# A nanobody against an EthD domain-containing protein

The target was an EthD domain-containing protein from Gilliamella, possibly a single domain of it. Its binding site was a largely helical surface that mixed polar and charged side chains with aromatic and aliphatic ones.

Target sequence: MIKLITLVKRKKTLSYQEFEDYWRNHHATLVNSQKEALGIYRYVQSVPLQDKKPGNAMRNSRGAPFFDYDGMAEIWWQSKEKMLNIRTSPEAKKAIQLLLDDENQFVDHSQSLIWYVTERTII

Starting nanobody (VHH) sequence: DVQLVESGGGLVQPGGSLRLSCAASGFTFSSYWMGWFRQAPGKEREFIGTINASGSKAWYAVSEKGRFTISRDNSKNTLYLQMNSLRPEDTAVYYCARLTNTPDAELILYWGQGTLVTVSS

Predicted complex (target, then binder):
């Protein structure tokens, strides 16, 4: 399994509610419609817990810095080969462009973090 | 129990217009975002756009370039697709869909049976 992680920062012109509604409804539907073209195995959106107290306690006890990302997206591929193939077919190239164009409607990429990982299951 | 019934399809000449309707029942229509899709013969289902629950705003896939307008009437439990400047490549079966309004583990989409639009001279 290969996973792409994105910590998402919304565009300054959007409220959190406008961002969350768009992300959950429109963008999620677009990703789902492109899953076959991109070979996506699993896609998950994570949103901040409404109750901030537990998270504030965790950060304070560790001296961790403030951050205000609006959510996290995770995309899985079954293999590195399947993940790398997202740049090789015309269908996949069109799907990548559709997703990027849509992200440009609600994501501030310059303030977002993106990286690939492999997973190690401990529990 | 969730039912979505599309109507208003038919034969139309290039450059013409059609308004499609989607009658919804079996759920609280005003609580859900709705979407339109289409499927041309031999092709994958294509996403057209979505409208929020109140109907105050709609968003479109980039490829549609302003020819289509999504609206809804929550008092009539009906979703609409206005299609203008129709082209032969718009020939497809058009589907409405109910989108999720809850943070479930999976995106749940309910589909109608579709209405056929044929654009031909």
């Amino acid at each position: 399994m290969i996973k792409l992680i994105t910590l998402v920062k919304r565009k300054k012109t959007l409220s959190y509610q406008e961002f969350e509604d768009y992300w959950r409804n429109h963008h999620a539907t677009l990703v789902n419609s492109q899953k076959e073209a991109l070979g996506i195995y699993r896609y998950v959106q994570s949103v901040p817990l409404q109750d901030k107290k537990p998270g504030n306690a965790m950060r304070n006890s560790r001296g961790a810095p403030f951050f205000d990302y609006d959510g996290m997206a995770e995309i899985w591929w079954q293999s590195k080969e399947k993940m790398l193939n997202i740049r090789t077919s015309p269908e996949a190239k069109k799907a990548i462009q559709l997703l990027l164009d849509d992200e440009n409607q609600f994501v501030d990429h310059s303030q977002s973090l993106i990286w690939y990982v492999t997973e190690r299951t401990i529990i | 129990d969730v039912q979505l019934v599309e109507s208003g399809g038919g034969l139309v000449q290039p450059g013409g217009s059609l308004r499609l309707s989607c009658a919804a029942s079996g759920f609280t229509f005003s609580s859900y975002w709705m979407g339109w899709f289409r499927q041309a013969p031999g092709k994958e289902r294509e996403f057209i756009g979505t409208i929020n629950a109140s109907g105050s705003k709609a968003w479109y896939a980039v490829s549609e370039k302003g020819r289509f307008t999504i609206s809804r009437d929550n008092s009539k439990n009906t979703l609409y697709l206005q299609m203008n400047s129709l082209r032969p490549e718009d020939t497809a079966v058009y589907y409405c869909a109910r989108l999720t309004n809850t943070p479930d583990a999976e995106l749940i989409l309910y589909w109608g049976q579709g209405t056929l639009v044929t654009v031909s001279s």

Residues are numbered sequentially along each chain, not by an antibody scheme. At the start, all three of the binder's complementarity-determining regions (CDRs) met the target. Trp33 in CDR1 lay against target Asp21 and Asn25. In CDR2, Thr50 met target His26, and Trp59 covered target Tyr22 and His26. Leu107 in CDR3 touched target Ala28 and Asn32. From the framework, Phe37 reached target Thr29, and Phe47 spanned target His26, Thr29, Leu30 and Ser33.

All structures and binding outcomes here were computed, and none was tested by experiment. Each trial altered the working design, the best variant up to that point, and was judged against it.

## Trial 1: Trp33 to Ser and Thr50 to Tyr

Binder Trp33, which lay against target Asp21 and Asn25, became serine, while Thr50, hydrogen-bonded to target His26, became tyrosine. The complex was predicted to be less tight than that of the working design, and the pair was dropped. No reliable pose emerged. Either removing one ring or crowding in another could have been responsible.

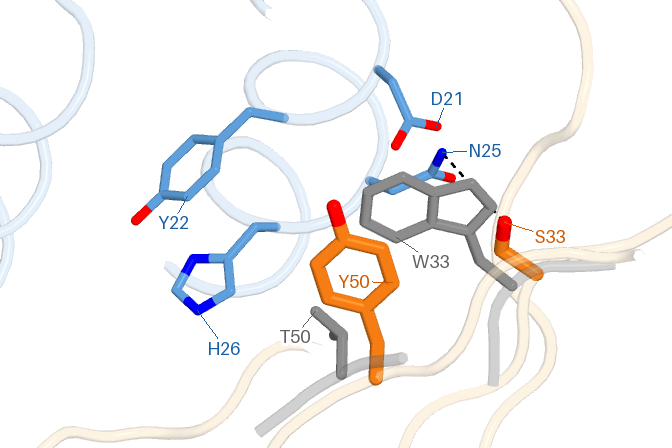
Trp33 to Ser and Thr50 to Tyr, with old side chains gray, new ones orange, and target Asp21, Tyr22, Asn25 and His26 blue. Throughout, dashed lines are the polar contacts of just the one model drawn; the text goes by what most predictions agree on, which may be fewer bonds.

## Trial 2: Thr50 to Ser

Binder Thr50, which both pressed against target His26 and hydrogen-bonded to it, was trimmed to serine. For predicted binding the change was highly beneficial, and it entered the working design. Serine kept the hydrogen bond, and binder Trp33 gained contact with target Tyr22. Losing the methyl group probably let the surfaces settle together while sparing the useful hydroxyl.

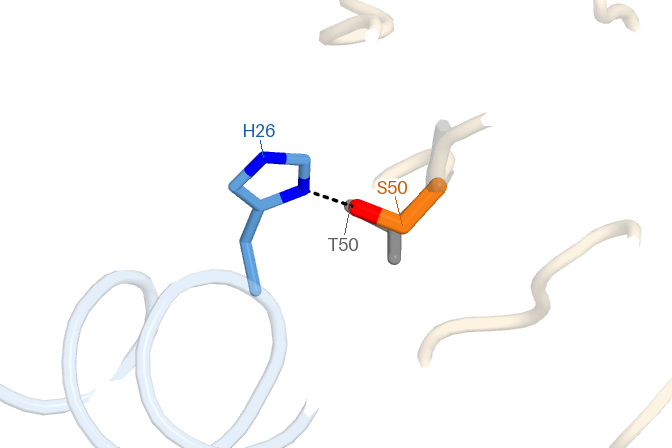
Thr50 to Ser beside target His26.

## Trial 3: Leu99 to His and Thr100 to Asp

In CDR3, Leu99, which touched target Asn25, became histidine, and Thr100, which touched target Arg24, became aspartate. Modelled binding was severely impaired, and neither change was kept. His99 touched target Asn25 and Thr29 and hydrogen-bonded to the Asn25 backbone, while the backbones of binder Asp100 and Thr102 bonded to target Arg24. These bonds may not have repaid the cost of stripping water from more polar groups.

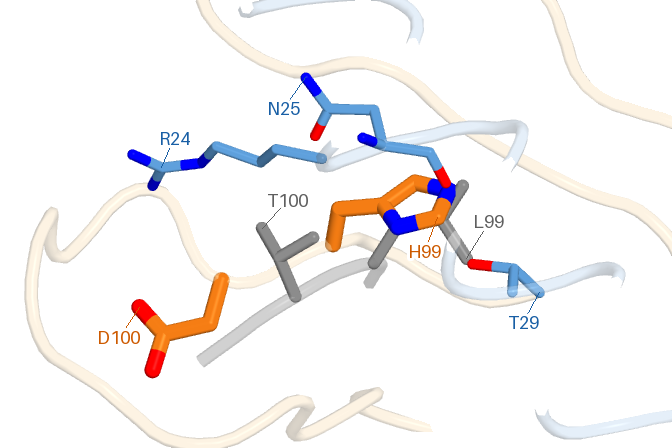
Leu99 to His and Thr100 to Asp with target Arg24, Asn25 and Thr29.

## Trial 4: Pro103 to Glu

Pro103, a CDR3 residue with no persistent target contact, became glutamate. Bearing this substitution, the binder was predicted to bind with about the same strength, and proline stayed. The glutamate only grazed target Arg24, apparently too little for their opposite charges to matter.

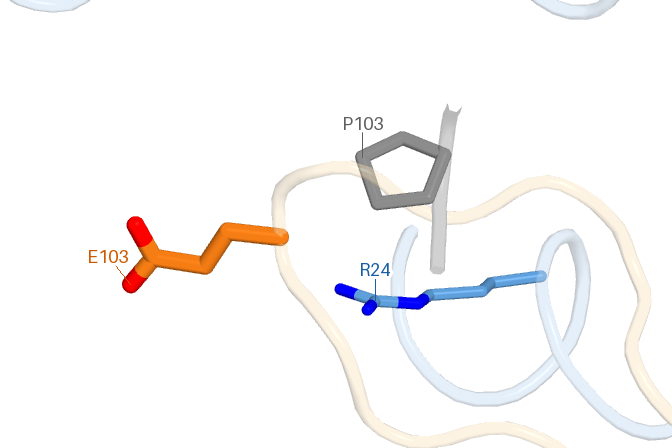
Pro103 to Glu near target Arg24, with the old binder laid onto the new pose.

## Trial 5: Leu99 to Lys and Thr100 to Ser

Binder Leu99 and Thr100, resting on target Asn25 and Arg24 respectively, became lysine and serine. With these changes made, the binder was expected to bind far worse, and both were discarded. The variant could not be placed with confidence. A positive charge near target Arg24 may have been unfavorable, as may the loss of threonine's methyl group.

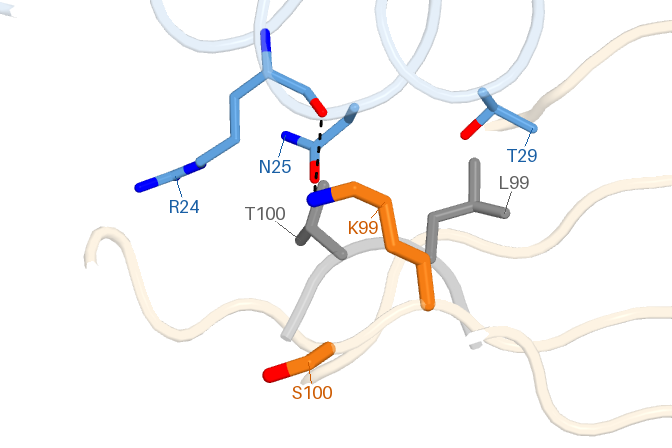
Leu99 to Lys and Thr100 to Ser with target Arg24, Asn25 and Thr29.

## Trial 6: Thr100 to Ala

Binder Thr100, which leaned on target Arg24, was changed alone to alanine. The modelled complex was far less tight, so threonine remained. Alanine scarcely reached the arginine. Threonine's branched side chain probably supplied packing or loop support, and its loss could also have contributed in trials 3 and 5.

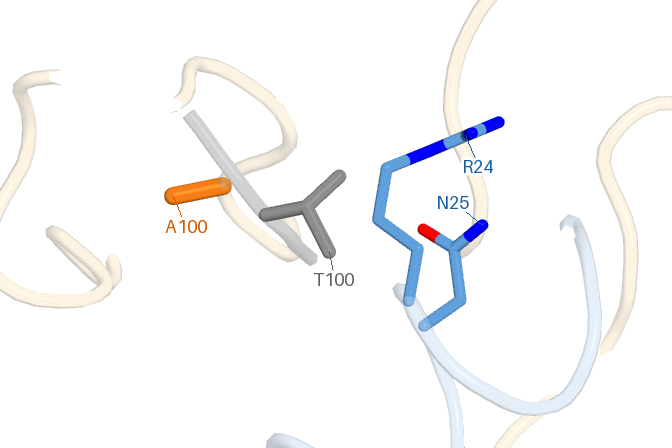
Thr100 to Ala beside target Arg24 and Asn25.

## Trial 7: Leu99 to Ile

Binder Leu99, in contact with target Asn25, was exchanged for its isomer isoleucine. The change was computed to benefit binding and was carried forward. Ile99 touched target Asn25 and Thr29, and binder Trp33 gained a hydrogen bond to target Asp21. Branching closer to the backbone may have steadied CDR3 and improved the seating of nearby residues.

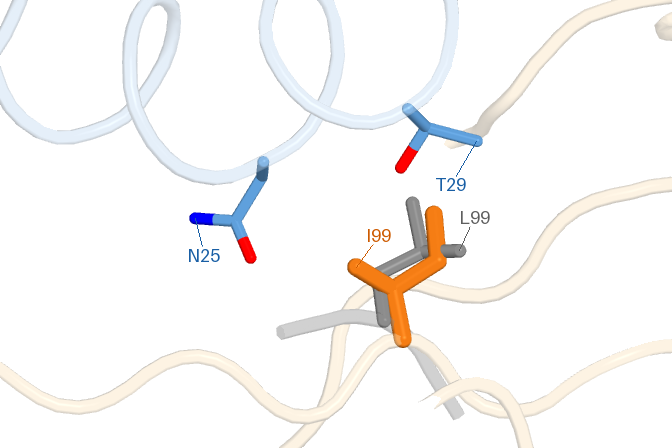
Leu99 to Ile with target Asn25 and Thr29.

## Trial 8: Asp104 to Gly and Ile108 to His

In CDR3, Asp104 became glycine and Ile108 became histidine; neither had held a steady contact with the target. Predicted binding was improved, and both changes joined the working design. The new residues made no lasting contact either, so direct interactions did not explain the gain. An effect on loop shape was possible, but this trial could not assign it to either change.

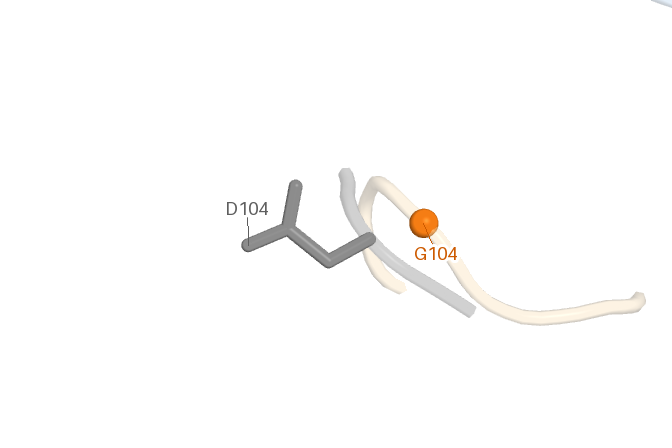
Asp104 to Gly, with no target residue close enough to be drawn.

## Trial 9: Trp59 to Val

Trp59 in CDR2, which covered target Tyr22 and His26, was reduced to valine. The resulting binder was predicted to hold the target about as strongly, and tryptophan was retained. Valine touched the same two residues, and binder Lys57 gained contact with target Tyr22. A smaller nonpolar group seemed sufficient, perhaps with help from that neighbor.

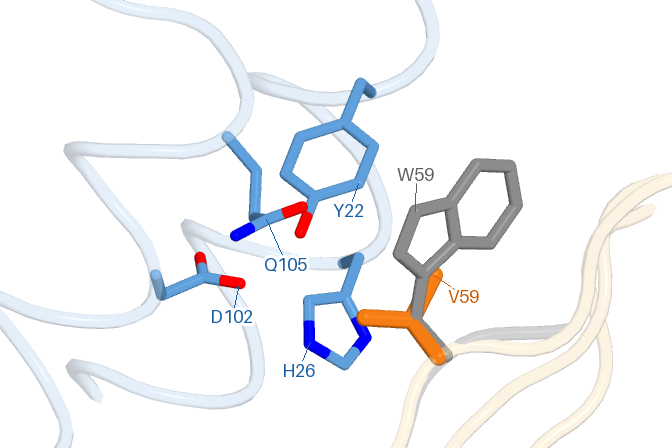
Trp59 to Val with target Tyr22, His26, Asp102 and Gln105.

## Trial 10: Trp33 to Ser and Trp59 to Phe

Binder Trp33 became serine and Trp59 became phenylalanine. Both had touched target Tyr22 and His26, and Trp33 had also met Asn25 and hydrogen-bonded to Asp21. So altered, the binder was expected to bind far worse, and the pair was rejected. Phe59 kept both contacts, but Ser33 reached only target Asn25, with a hydrogen bond, and framework Glu44 parted from target Glu36. The contacts pointed to position 33 without isolating it.

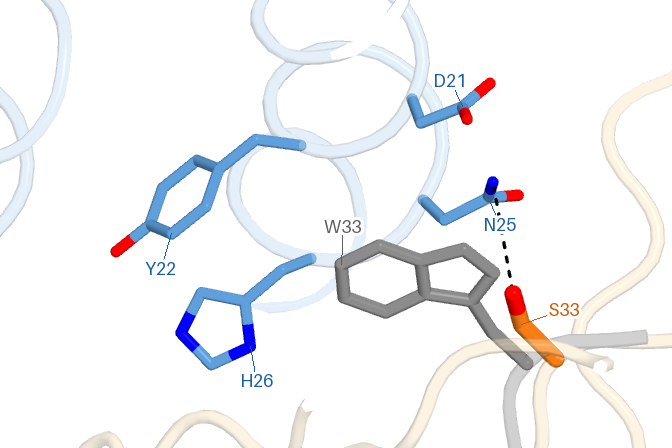
Trp33 to Ser with target Asp21, Tyr22, Asn25 and His26.

## Trial 11: Trp33 to Lys

Lysine replaced binder Trp33, whose ring spanned target Asp21, Tyr22, Asn25 and His26. The complex was predicted to be much weaker, and the change was set aside. No dependable pose was obtained. Although lysine could in principle pair with target Asp21, a flexible charged chain was probably a poor substitute for a broad, rigid ring.

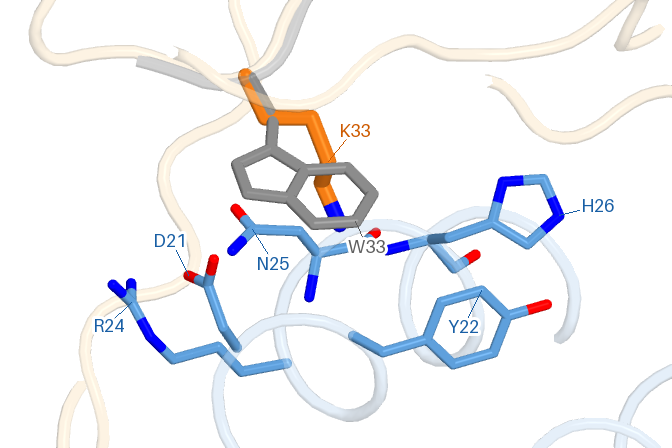
Trp33 to Lys, laid onto the earlier design's pose, with target Asp21, Tyr22, Arg24, Asn25 and His26.

## Trial 12: Asn101 to Tyr and Leu109 to Ser

In CDR3, Asn101 became tyrosine and Leu109 became serine. Asn101 had lain against target Arg24 and hydrogen-bonded with it, whereas Leu109 had only brushed target Thr29 and Asn32. The pair was detrimental to predicted binding and was not kept. Tyr101 rested on target Ala28 instead, Ser109 made no stable contact, and binder Glu44 lost target Glu36. Losing the bonds to Arg24 was a plausible cause, though Ser109 may have contributed.

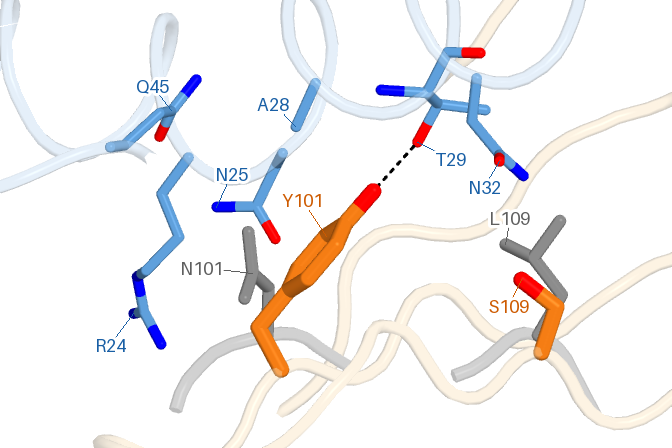
Asn101 to Tyr and Leu109 to Ser with target Arg24, Asn25, Ala28, Thr29, Asn32 and Gln45.

## Trial 13: Ile99 to Leu

Binder Ile99, which by now touched only target Asn25, was returned to leucine. Computed binding was impaired, and isoleucine stayed. Leucine reached both target Asn25 and Thr29, so touching Thr29 was unlikely to explain trial 7. However, binder Trp33 lost its hydrogen bond to target Asp21, and binder Asn101 lost its packing against target Arg24 and its bond to that residue's backbone. Isoleucine thus appeared to act by positioning its neighbors.

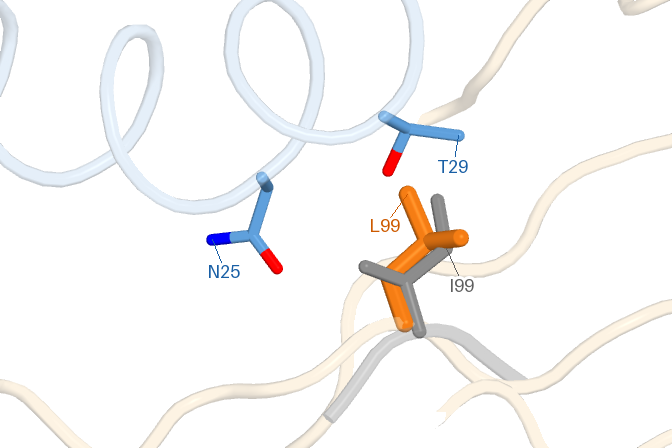
Ile99 to Leu with target Asn25 and Thr29.

## Trial 14: Trp33 to Tyr

Binder Trp33, bonded to target Asp21 and lying across Tyr22, Asn25 and His26, became tyrosine. With this substitution the binder was predicted to bind less strongly, and it was not adopted. Tyrosine still touched target Asp21 and Asn25 but lacked the hydrogen bond and the contacts with Tyr22 and His26. The smaller aromatic ring seemed to do only part of the indole's work.

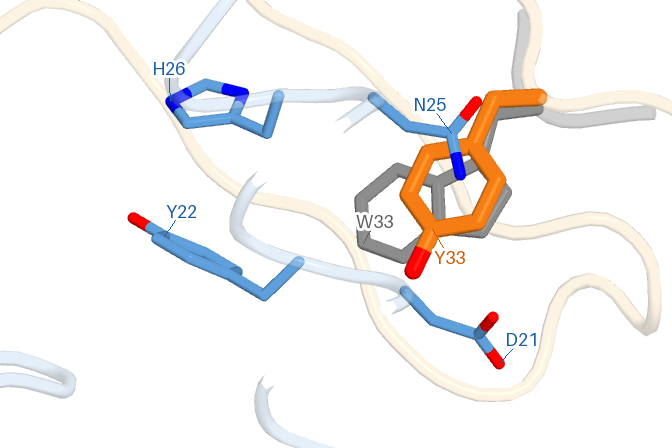
Trp33 to Tyr with target Asp21, Tyr22, Asn25 and His26.

## Trial 15: Trp33 to Ser

Binder Trp33 was changed alone to serine, removing the ring from target Asp21, Tyr22, Asn25 and His26. The variant was expected to bind far worse and was dropped. Serine held only target Asn25, through contact and a hydrogen bond. Binder Trp59 gained target Asp21, but binder Glu44 and Ile99 lost target Glu36 and Asn25 respectively. The disturbance appeared to spread across the interface, and this change alone could account for trial 10.

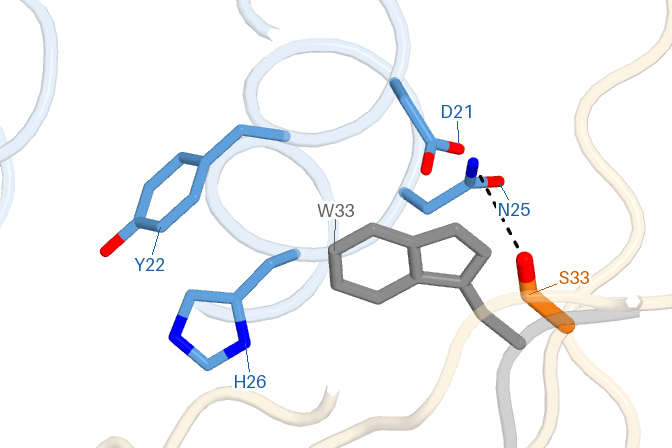
Trp33 to Ser beside target Asp21, Tyr22, Asn25 and His26.

## Trial 16: Asn101 to Gln

Binder Asn101 was lengthened to glutamine. Its backbone had hydrogen-bonded to target Arg24, and its side chain to the arginine's backbone. The modelled complex was less tight, so asparagine remained. Glutamine still touched Arg24 but made neither bond, suggesting that the extra methylene carried the amide out of register.

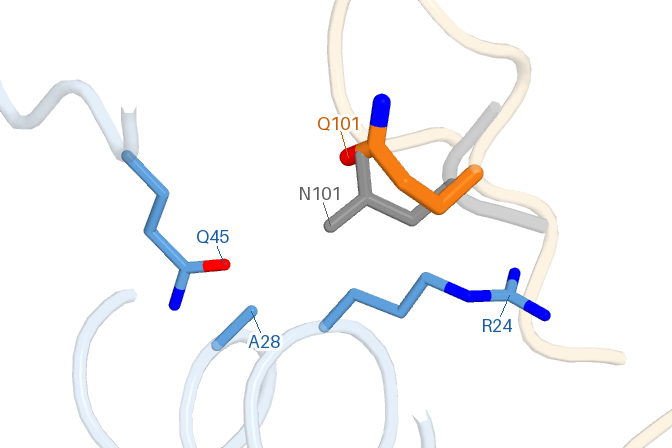
Asn101 to Gln with target Arg24, Ala28 and Gln45.

## Trial 17: His108 to Thr

His108 in CDR3, which had no regular partner on the target, became threonine. For predicted binding the change was essentially neutral, and histidine was kept. Threonine likewise made no steady contact. Histidine itself therefore seemed unnecessary for the gain in trial 8, which could have come from Gly104, from removing Ile108, or from both.

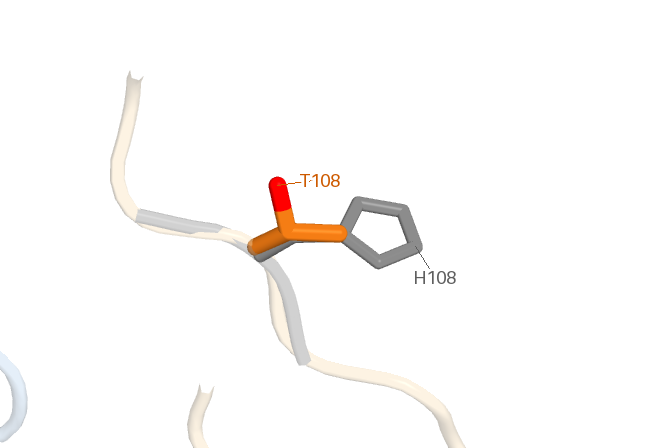
His108 to Thr, with no target residue near enough to be drawn.

## Trial 18: Trp33 to Pro

Proline replaced binder Trp33 over target Asp21, Tyr22, Asn25 and His26. Predicted binding was greatly impaired, and the change was rejected. Pro33 touched only target Asn25, and although binder Pro103 gained target Arg24, binder Glu44 lost target Glu36. Proline's compact ring, which cannot donate a hydrogen bond, probably left much of the patch uncovered.

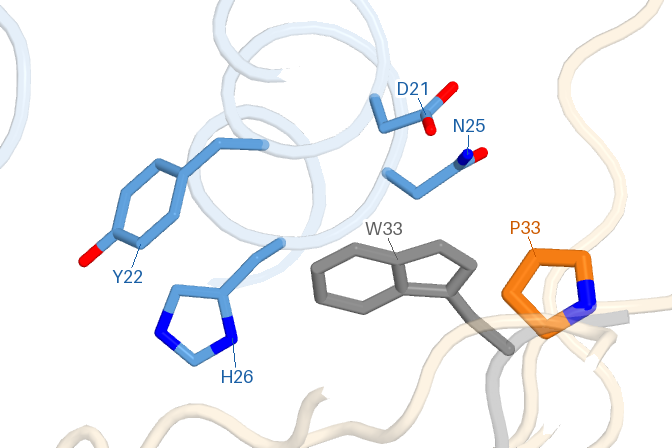
Trp33 to Pro with target Asp21, Tyr22, Asn25 and His26.

## The final design

The best of the series was the working design from trial 8, carrying Thr50 to Ser, Leu99 to Ile, Asp104 to Gly and Ile108 to His. It was predicted to bind far better than the start, and its interface was modelled with confidence.

Final sequence: DVQLVESGGGLVQPGGSLRLSCAASGFTFSSYWMGWFRQAPGKEREFIGSINASGSKAWYAVSEKGRFTISRDNSKNTLYLQMNSLRPEDTAVYYCARITNTPGAELHLYWGQGTLVTVSS

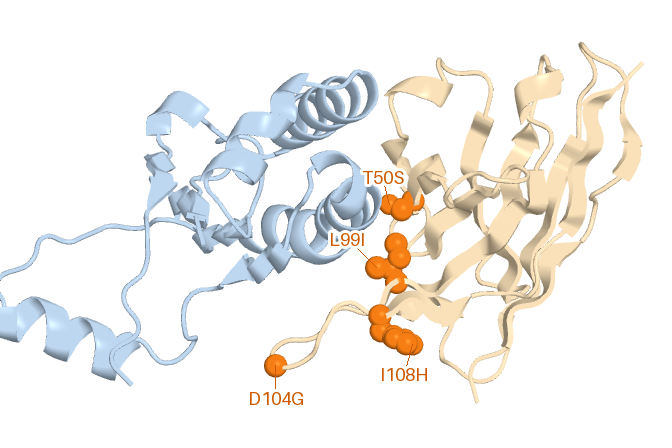
The whole final complex, with the target pale blue, the binder pale orange, and side chains that differ from the start as orange spheres.

## What this target wants from a binder

The predictions favored a close fit to the target helix around Asp21 to His26. Binder position 33 called for tryptophan, which covered target Tyr22, Asn25 and His26 while hydrogen-bonding to Asp21. Position 50 did best with serine, presenting a small hydroxyl-bearing side chain to target His26. In CDR3, the preferred residues were the beta-branched Ile99 at target Asn25 and Thr100 near Arg24, followed by Asn101, whose short amide reached the arginine's backbone.

Around this core, binder Phe37 and Phe47 met target Thr29, Glu44 met target Glu36, Val62 met target Leu98 and Asp101, and Leu107 met target Asn32, though none of these was varied. The models tolerated valine at binder position 59, glutamate at 103 and threonine at 108, and they favored Gly104 and His108 when introduced together.

The predictions argued against replacing binder Trp33, especially with a nonaromatic residue, against cutting Thr100 back to alanine, and against lengthening Asn101. They also disfavored the more polar pairs tried at positions 99 and 100, even when new hydrogen bonds formed.